# Designing a minibinder against Mycobacterial persistence regulator A

Our target is Mycobacterial persistence regulator A, from Nereida.

Target sequence: MIGDKSMQKLLDEPSVIHEPTANTVTKKVLIVEDDPATQFMMAEFMDALGYSYELAEDGDICLDLLANESHRFALILMDIHMPKFSGIEASARIRDMQEDPPRNLPIYLMSADQNYHSPRAAHDLGLTGALPKPVHMGELDSLLGSYL

Starting binder: SLKFKLTKEAAERILAFFRNHPKYADYSEEQWKEVEENLDLFAKFSEKNPDLSEESFLEFVRDISNGLPPSQMPDYLEEVLKKDKRRRQ

Modelled complex:
Amino acid sequence: MIGDKSMQKLLDEPSVIHEPTANTVTKKVLIVEDDPATQFMMAEFMDALGYSYELAEDGDICLDLLANESHRFALILMDIHMPKFSGIEASARIRDMQEDPPRNLPIYLMSADQNYHSPRAAHDLGLTGALPKPVHMGELDSLLGSYL
Amino acid sequence: SLKFKLTKEAAERILAFFRNHPKYADYSEEQWKEVEENLDLFAKFSEKNPDLSEESFLEFVRDISNGLPPSQMPDYLEEVLKKDKRRRQ
Repeated sequence: MIGDKSMQKLLDEPSVIHEPTANTVTKKVLIVEDDPATQFMMAEFMDALGYSYELAEDGDICLDLLANESHRFALILMDIHMPKFSGIEASARIRDMQEDPPRNLPIYLMSADQNYHSPRAAHDLGLTGALPKPVHMGELDSLLGSYL
Repeated sequence: SLKFKLTKEAAERILAFFRNHPKYADYSEEQWKEVEENLDLFAKFSEKNPDLSEESFLEFVRDISNGLPPSQMPDYLEEVLKKDKRRRQ
């Protein structure tokens, strides 16, 4: 109810907003996106907001990073439409991994397709939520602030 | 913020990002000069149009990523201005 008025207060106390857990070393957002314009815009948003991130240009790179370096990531923003195999397929493979992390890392689907914008659509796929395209900086900050 | 103006610094970051992107590995230096020219023209345009919307900037980034030719920039910027005026009404 008064949460919107409290956001300015949280921004004035950045150490509280940027530490989702007190024991977590600074972790990154893994952004899985093949489109160069979207990659650039997401990178600019992340830089402006002060969040650490890494770009994976396709699902294979994403899976390799998570198989070898999953401890570096707090959550995944996953584009659905990618060459070779979709973000839905990549997410399913993550959920089937033996190690956790990455198996249960939060995954948010990025899509312009309204069929994937509801929380139910993501939850039906065993995923955490959705981040509709086009991505807006305020929405991104609100989502990431709960994890980082 | 890149929201309302395209600074020279931001334009250089955009150019550097695309030059290092595998999708454009076959671009010649002349093609990169064309991308740089488009960025410079848009930066000057945004400086003269301080009410330029974030949507127009995002559309521009996508259009250069898809190969917007410099020869189309005059008509392109005119359309951006028309769209922004309609959006504000």

Every structure and every change in binding that follows is a computed prediction, not a measurement.

## The first helix and target P36 and A37

We begin with F18E, in the binder's first helix, and it is predicted to be very harmful. In the starting design, binder F18 rests against target P36 and A37. With glutamate there, the binder can no longer be placed on the target with any confidence. Proline and alanine offer a small nonpolar surface, which is probably a poor partner for a charged side chain.

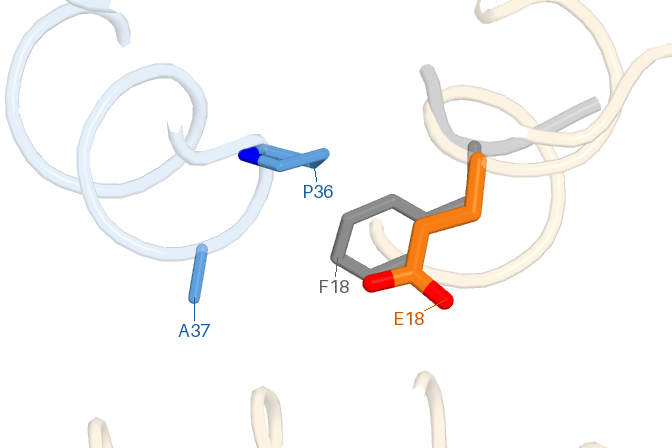
Binder edit F18E, with the old side chain in gray, the new one in orange, and target P36 and A37 in blue. Dashes in these pictures mark polar contacts in a single prediction; a bond that most other predictions lack is treated as absent in the text.

The next trial, F18Y, is expected to hurt. Tyrosine keeps the aromatic ring and still meets target P36, but the contact with target A37 is gone. The only chemical difference is a hydroxyl group, so we might infer that this spot has little tolerance for extra length or polarity.

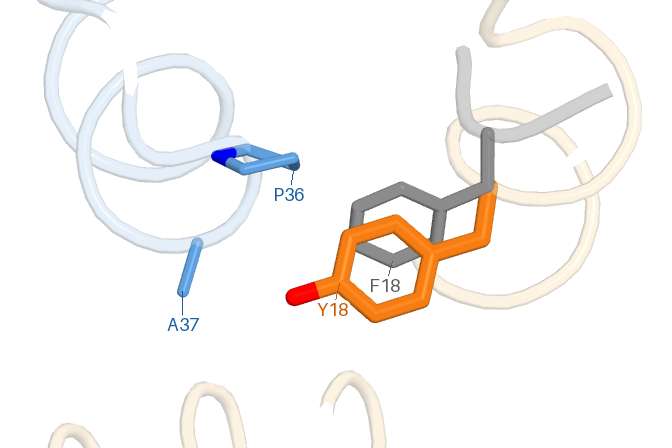
Binder edit F18Y beside target P36 and A37.

What about F18V? It is expected to hurt a great deal. Where phenylalanine lies against target P36 and A37, valine leaves us without a reliable model of the complex. Valine is nonpolar, but also short and branched near the backbone, which suggests that this position needs reach and shape as well as a greasy surface.

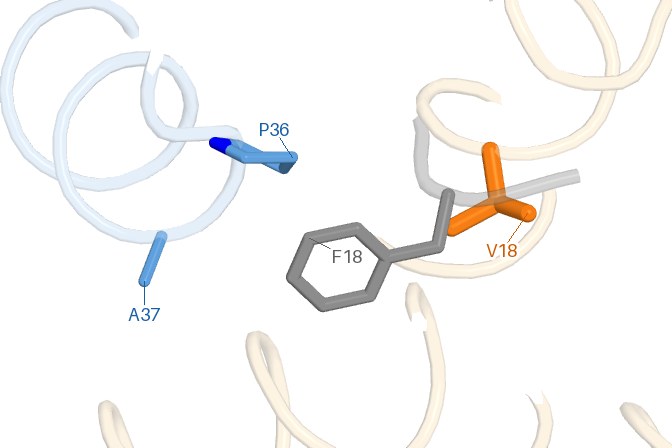
Binder edit F18V, shown with target P36 and A37.

## The arginines facing target D35 and E44

Moving to the binder's third helix, we come to R62H, which is predicted to be harmless, though no help. Binder R62 forms a salt bridge with target D35, a hydrogen bond with target T38 and a contact with target A37. Histidine offers just a hydrogen bond to that aspartate. Apparently the full set of arginine contacts is dispensable. The starting design remains the current lead.

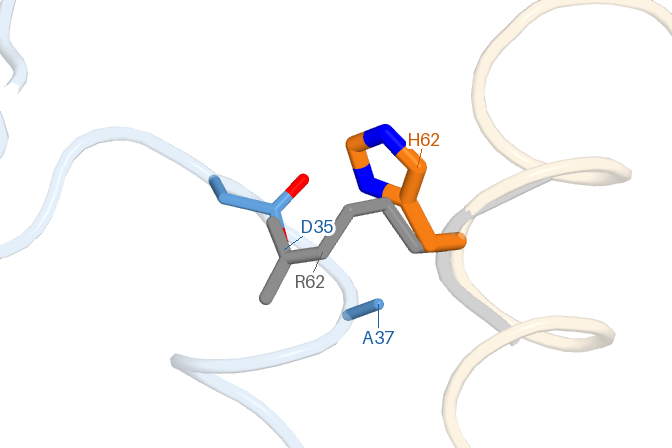
Binder edit R62H near target D35 and A37, with the old binder laid onto the new pose.

Back in the first helix, R13S is expected to hurt. Binder R13 pairs its positive charge with target E44, whereas the short serine only grazes target F40 and E44. The binder also shifts, bringing its S65 against target A37. The lost salt bridge is a plausible cause, and the new contact does not seem to make up for it.

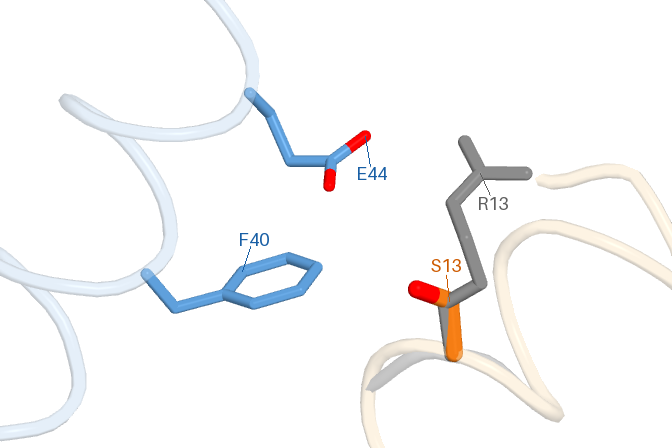
Binder edit R13S near target F40 and E44, with the old binder superimposed on the new pose.

With R62F, predicted binding is about unchanged. Phenylalanine gives up the polar links to target D35 and T38 and hardly reaches target A37. Meanwhile the binder settles differently: its E54 hydrogen bonds to the backbone of target M137, its E55 meets target H136, and its L58 meets target F45. Those gains may offset the losses. We keep the arginine.

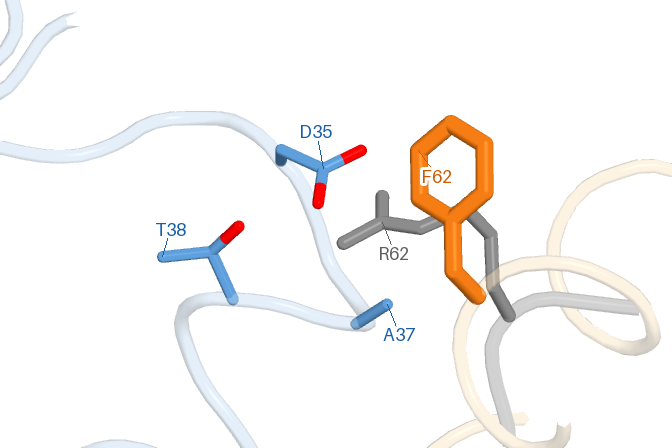
Binder edit R62F alongside target D35, A37 and T38.

## The nonpolar surface from target P36 to M41

Now take L58F, in the third helix, which is predicted to be helpful. Binder L58 touches target M41, and phenylalanine keeps that contact while also reaching target M7. Flexible methionine side chains fit well against aromatic rings, so the larger residue may fill out the interface as it is arranged in this particular design. The L58F variant becomes the current lead.

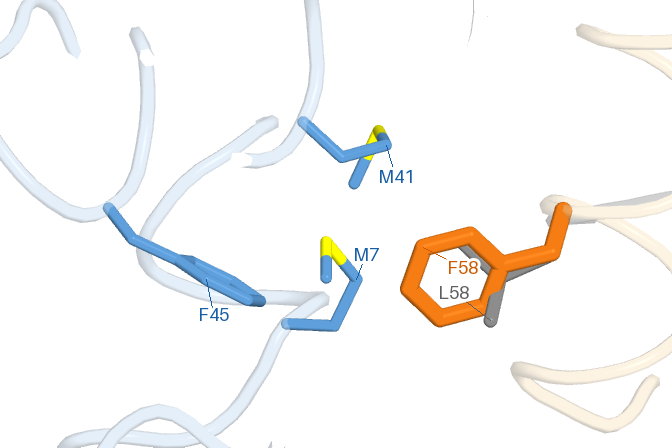
Binder edit L58F among target M7, M41 and F45, with the old binder overlaid on the new pose.

On that background, F4Y is expected to make little difference. Binder F4, in the loop at the start of the chain, lies against target Q8 and L11, and tyrosine retains only the glutamine contact. The added hydroxyl seems to be tolerated here, unlike at binder position 18, but it brings no advantage and is not carried forward.

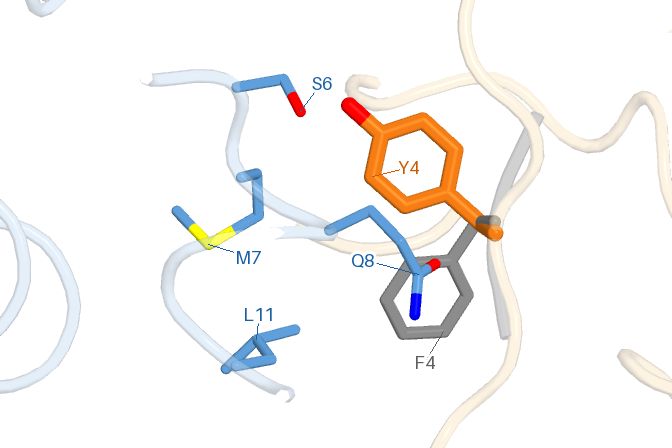
Binder edit F4Y with target S6, M7, Q8 and L11.

We return to the first helix for F18M, an edit predicted to be harmful. Methionine holds no lasting contact with the target, where the ring covers target P36 and A37. The binder moves, so that its F17 meets target P36, its V61 meets target M41, and its E54 hydrogen bonds to the backbone of target M137. Even with these additions, a flexible chain appears to be a poor substitute for a flat, rigid ring.

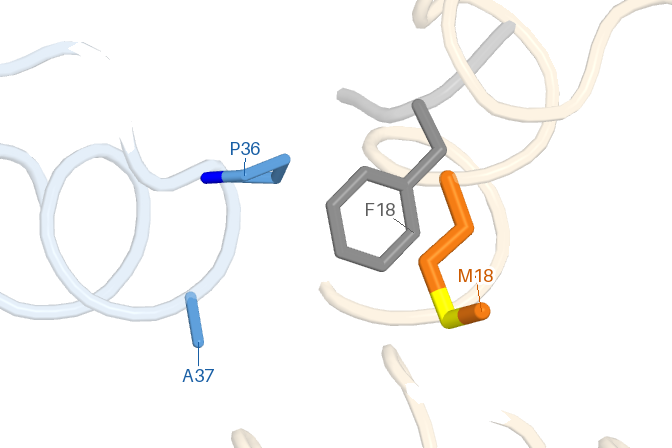
Binder edit F18M next to target P36 and A37.

In the third helix, F57I is expected to help. Binder F57 contacts target L11 and M41, while isoleucine only brushes the methionine. The gains appear over in the first helix, where binder R13 now leans on target F40 and E44, and binder F17 on target P36. Perhaps removing bulk from one helix lets the other sit more snugly. This edit joins L58F in the current lead.

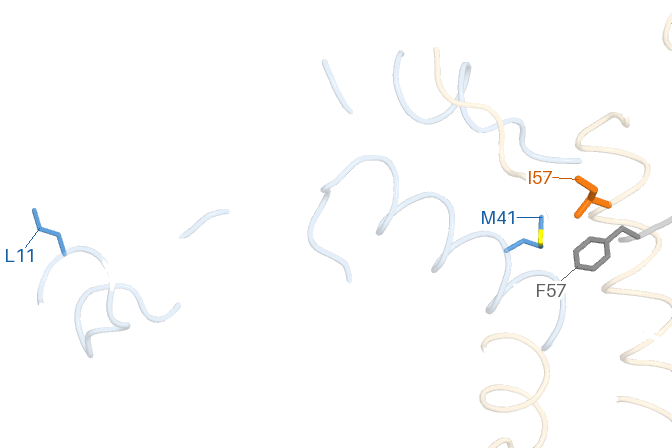
Binder edit F57I, shown with target L11 and M41.

Next comes I14A, in the first helix, and the prediction is that it helps. Isoleucine and alanine both touch target F40. Elsewhere, binder L2 gains a contact with target D141, binder F4 with target M137, and binder I57 with target M41, while binder R13 lets go of target F40. One reading is that a methyl group is enough to meet the target's ring and leaves room for other parts of the binder to close in. We carry I14A forward too.

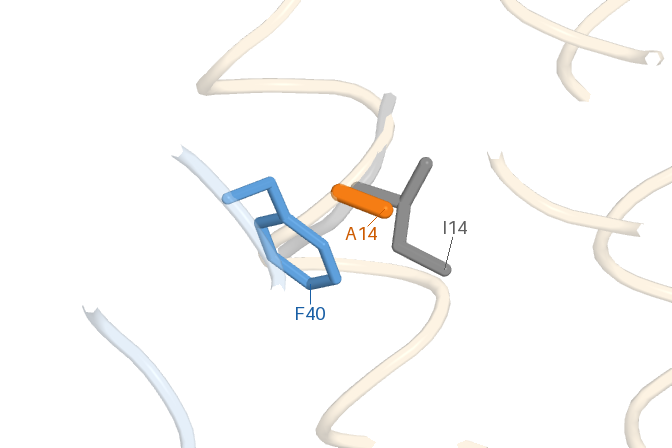
Binder edit I14A facing target F40.

## Around target D35, A37 and T38

Against this current lead, R62V is expected neither to help nor to hurt. The salt bridge to target D35 and the hydrogen bond to target T38 give way to a nonpolar contact with target A37, and binder I57 loses touch with target M41. Very different side chains thus fare alike at binder position 62, suggesting that its salt bridge adds little on balance. The arginine stays.

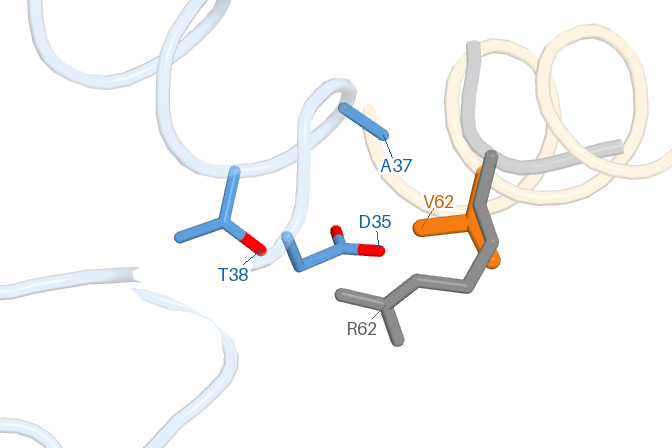
Binder edit R62V beside target D35, A37 and T38.

The trial of F18I comes out as harmful to predicted binding. Isoleucine fails to maintain the ring's contacts with target P36 and A37, and binder V61 trades target M41 for target F40. As with valine and methionine, nonpolar character alone seems insufficient, and we keep phenylalanine.

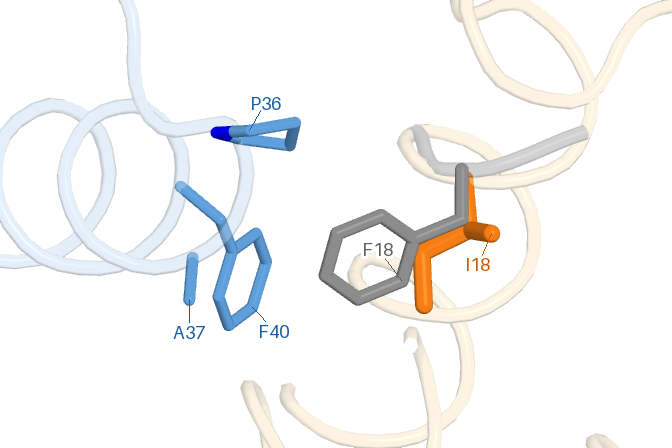
Binder edit F18I with target P36, A37 and F40.

## The third helix and target M41 and F45

V61I is predicted to be harmless, with no clear benefit. Binder V61 sits against target A37 and M41, and isoleucine, one carbon larger, keeps both and adds target F40. The contacts do not explain why that addition earns nothing. The current lead keeps its valine.

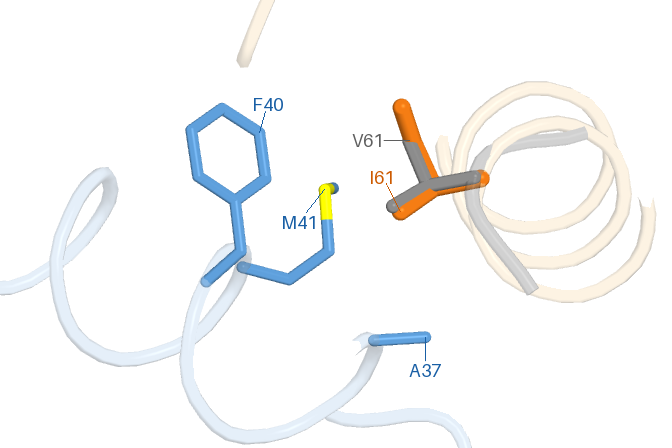
Binder edit V61I among target A37, F40 and M41.

F58L restores the starting residue, and it is expected to leave binding much the same. In the current lead, binder F58 touches target T38, M41 and F45, whereas leucine touches target A37 and M41. Binder E54 picks up target F45, and binder V61 loses target M41. The ring's earlier advantage may therefore depend on its surroundings, which now include F57I and I14A. Phenylalanine stays in place.

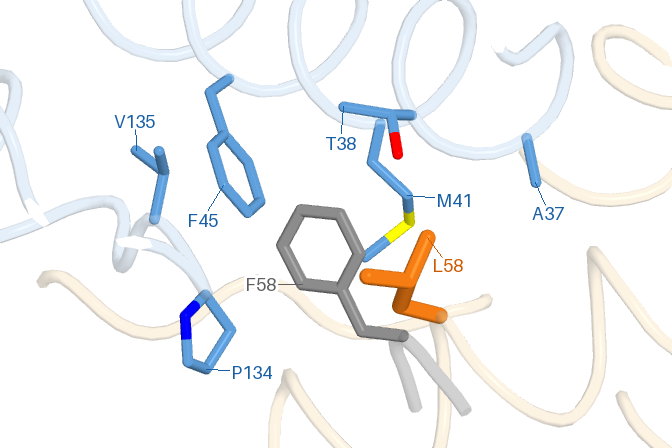
Binder edit F58L with target A37, T38, M41, F45, P134 and V135.

At the same position, F58I is predicted to be neutral. Isoleucine keeps target F45 but exchanges target T38 and M41 for target P134 and H136. Binder E54 gains contacts with target F45 and M137, while binder L2 parts from target D141 and binder I57 from target M41. This region seems able to accommodate several nonpolar shapes in different ways, and the current lead stands.

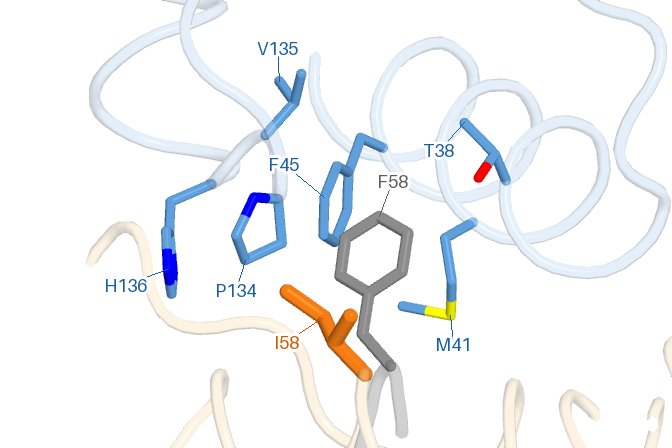
Binder edit F58I with target T38, M41, F45, P134, V135 and H136.

## The whole interface

The best design overall is I14A/F57I/L58F, and together these edits are expected to help greatly compared with the start.

Its sequence is: SLKFKLTKEAAERALAFFRNHPKYADYSEEQWKEVEENLDLFAKFSEKNPDLSEESIFEFVRDISNGLPPSQMPDYLEEVLKKDKRRRQ

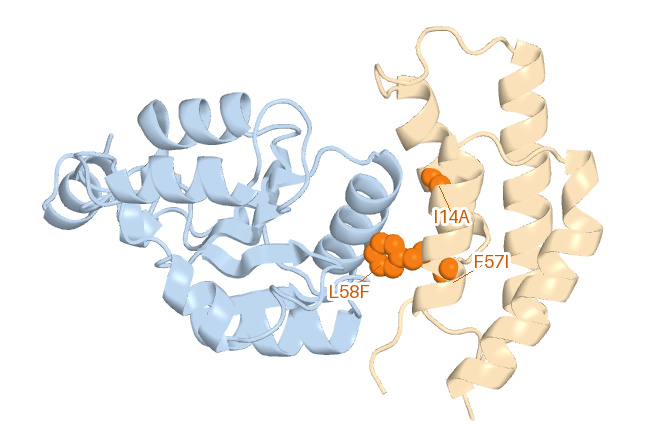
The whole final complex, with the target in pale blue, the binder in pale orange, and the side chains changed by I14A/F57I/L58F as orange spheres.

So what does this target want from a binder? The predictions favor a largely nonpolar face laid along the target helix that runs through P36, A37, F40, M41 and F45. The clearest preference is for phenylalanine at binder position 18, over target P36 and A37. Binder F17, H21, K23 and Y24 also gather around that proline, with binder H21 hydrogen bonding to target Q39, although no trial tests those four positions. In the first helix, the predictions also favor arginine at position 13, opposite target E44, and a small alanine at position 14, opposite target F40.

In the binder's third helix, they favor nonpolar side chains around target M41: isoleucine over phenylalanine at 57, and valine or isoleucine at 61. Phenylalanine at 58 is favored in the starting background, but leucine and isoleucine do about as well once positions 14 and 57 are smaller. Binder position 62 accepts every replacement tried. Binder L2, F4, E54 and E55 extend the modelled interface to the target's stretch from P134 to D141.

What the predictions advise against is replacing binder F18, above all with glutamate or valine, shortening binder R13 to serine, and keeping the bulkier starting residues at binder positions 14 and 57. They favor side chains that fit their part of this surface, even when that means a smaller one.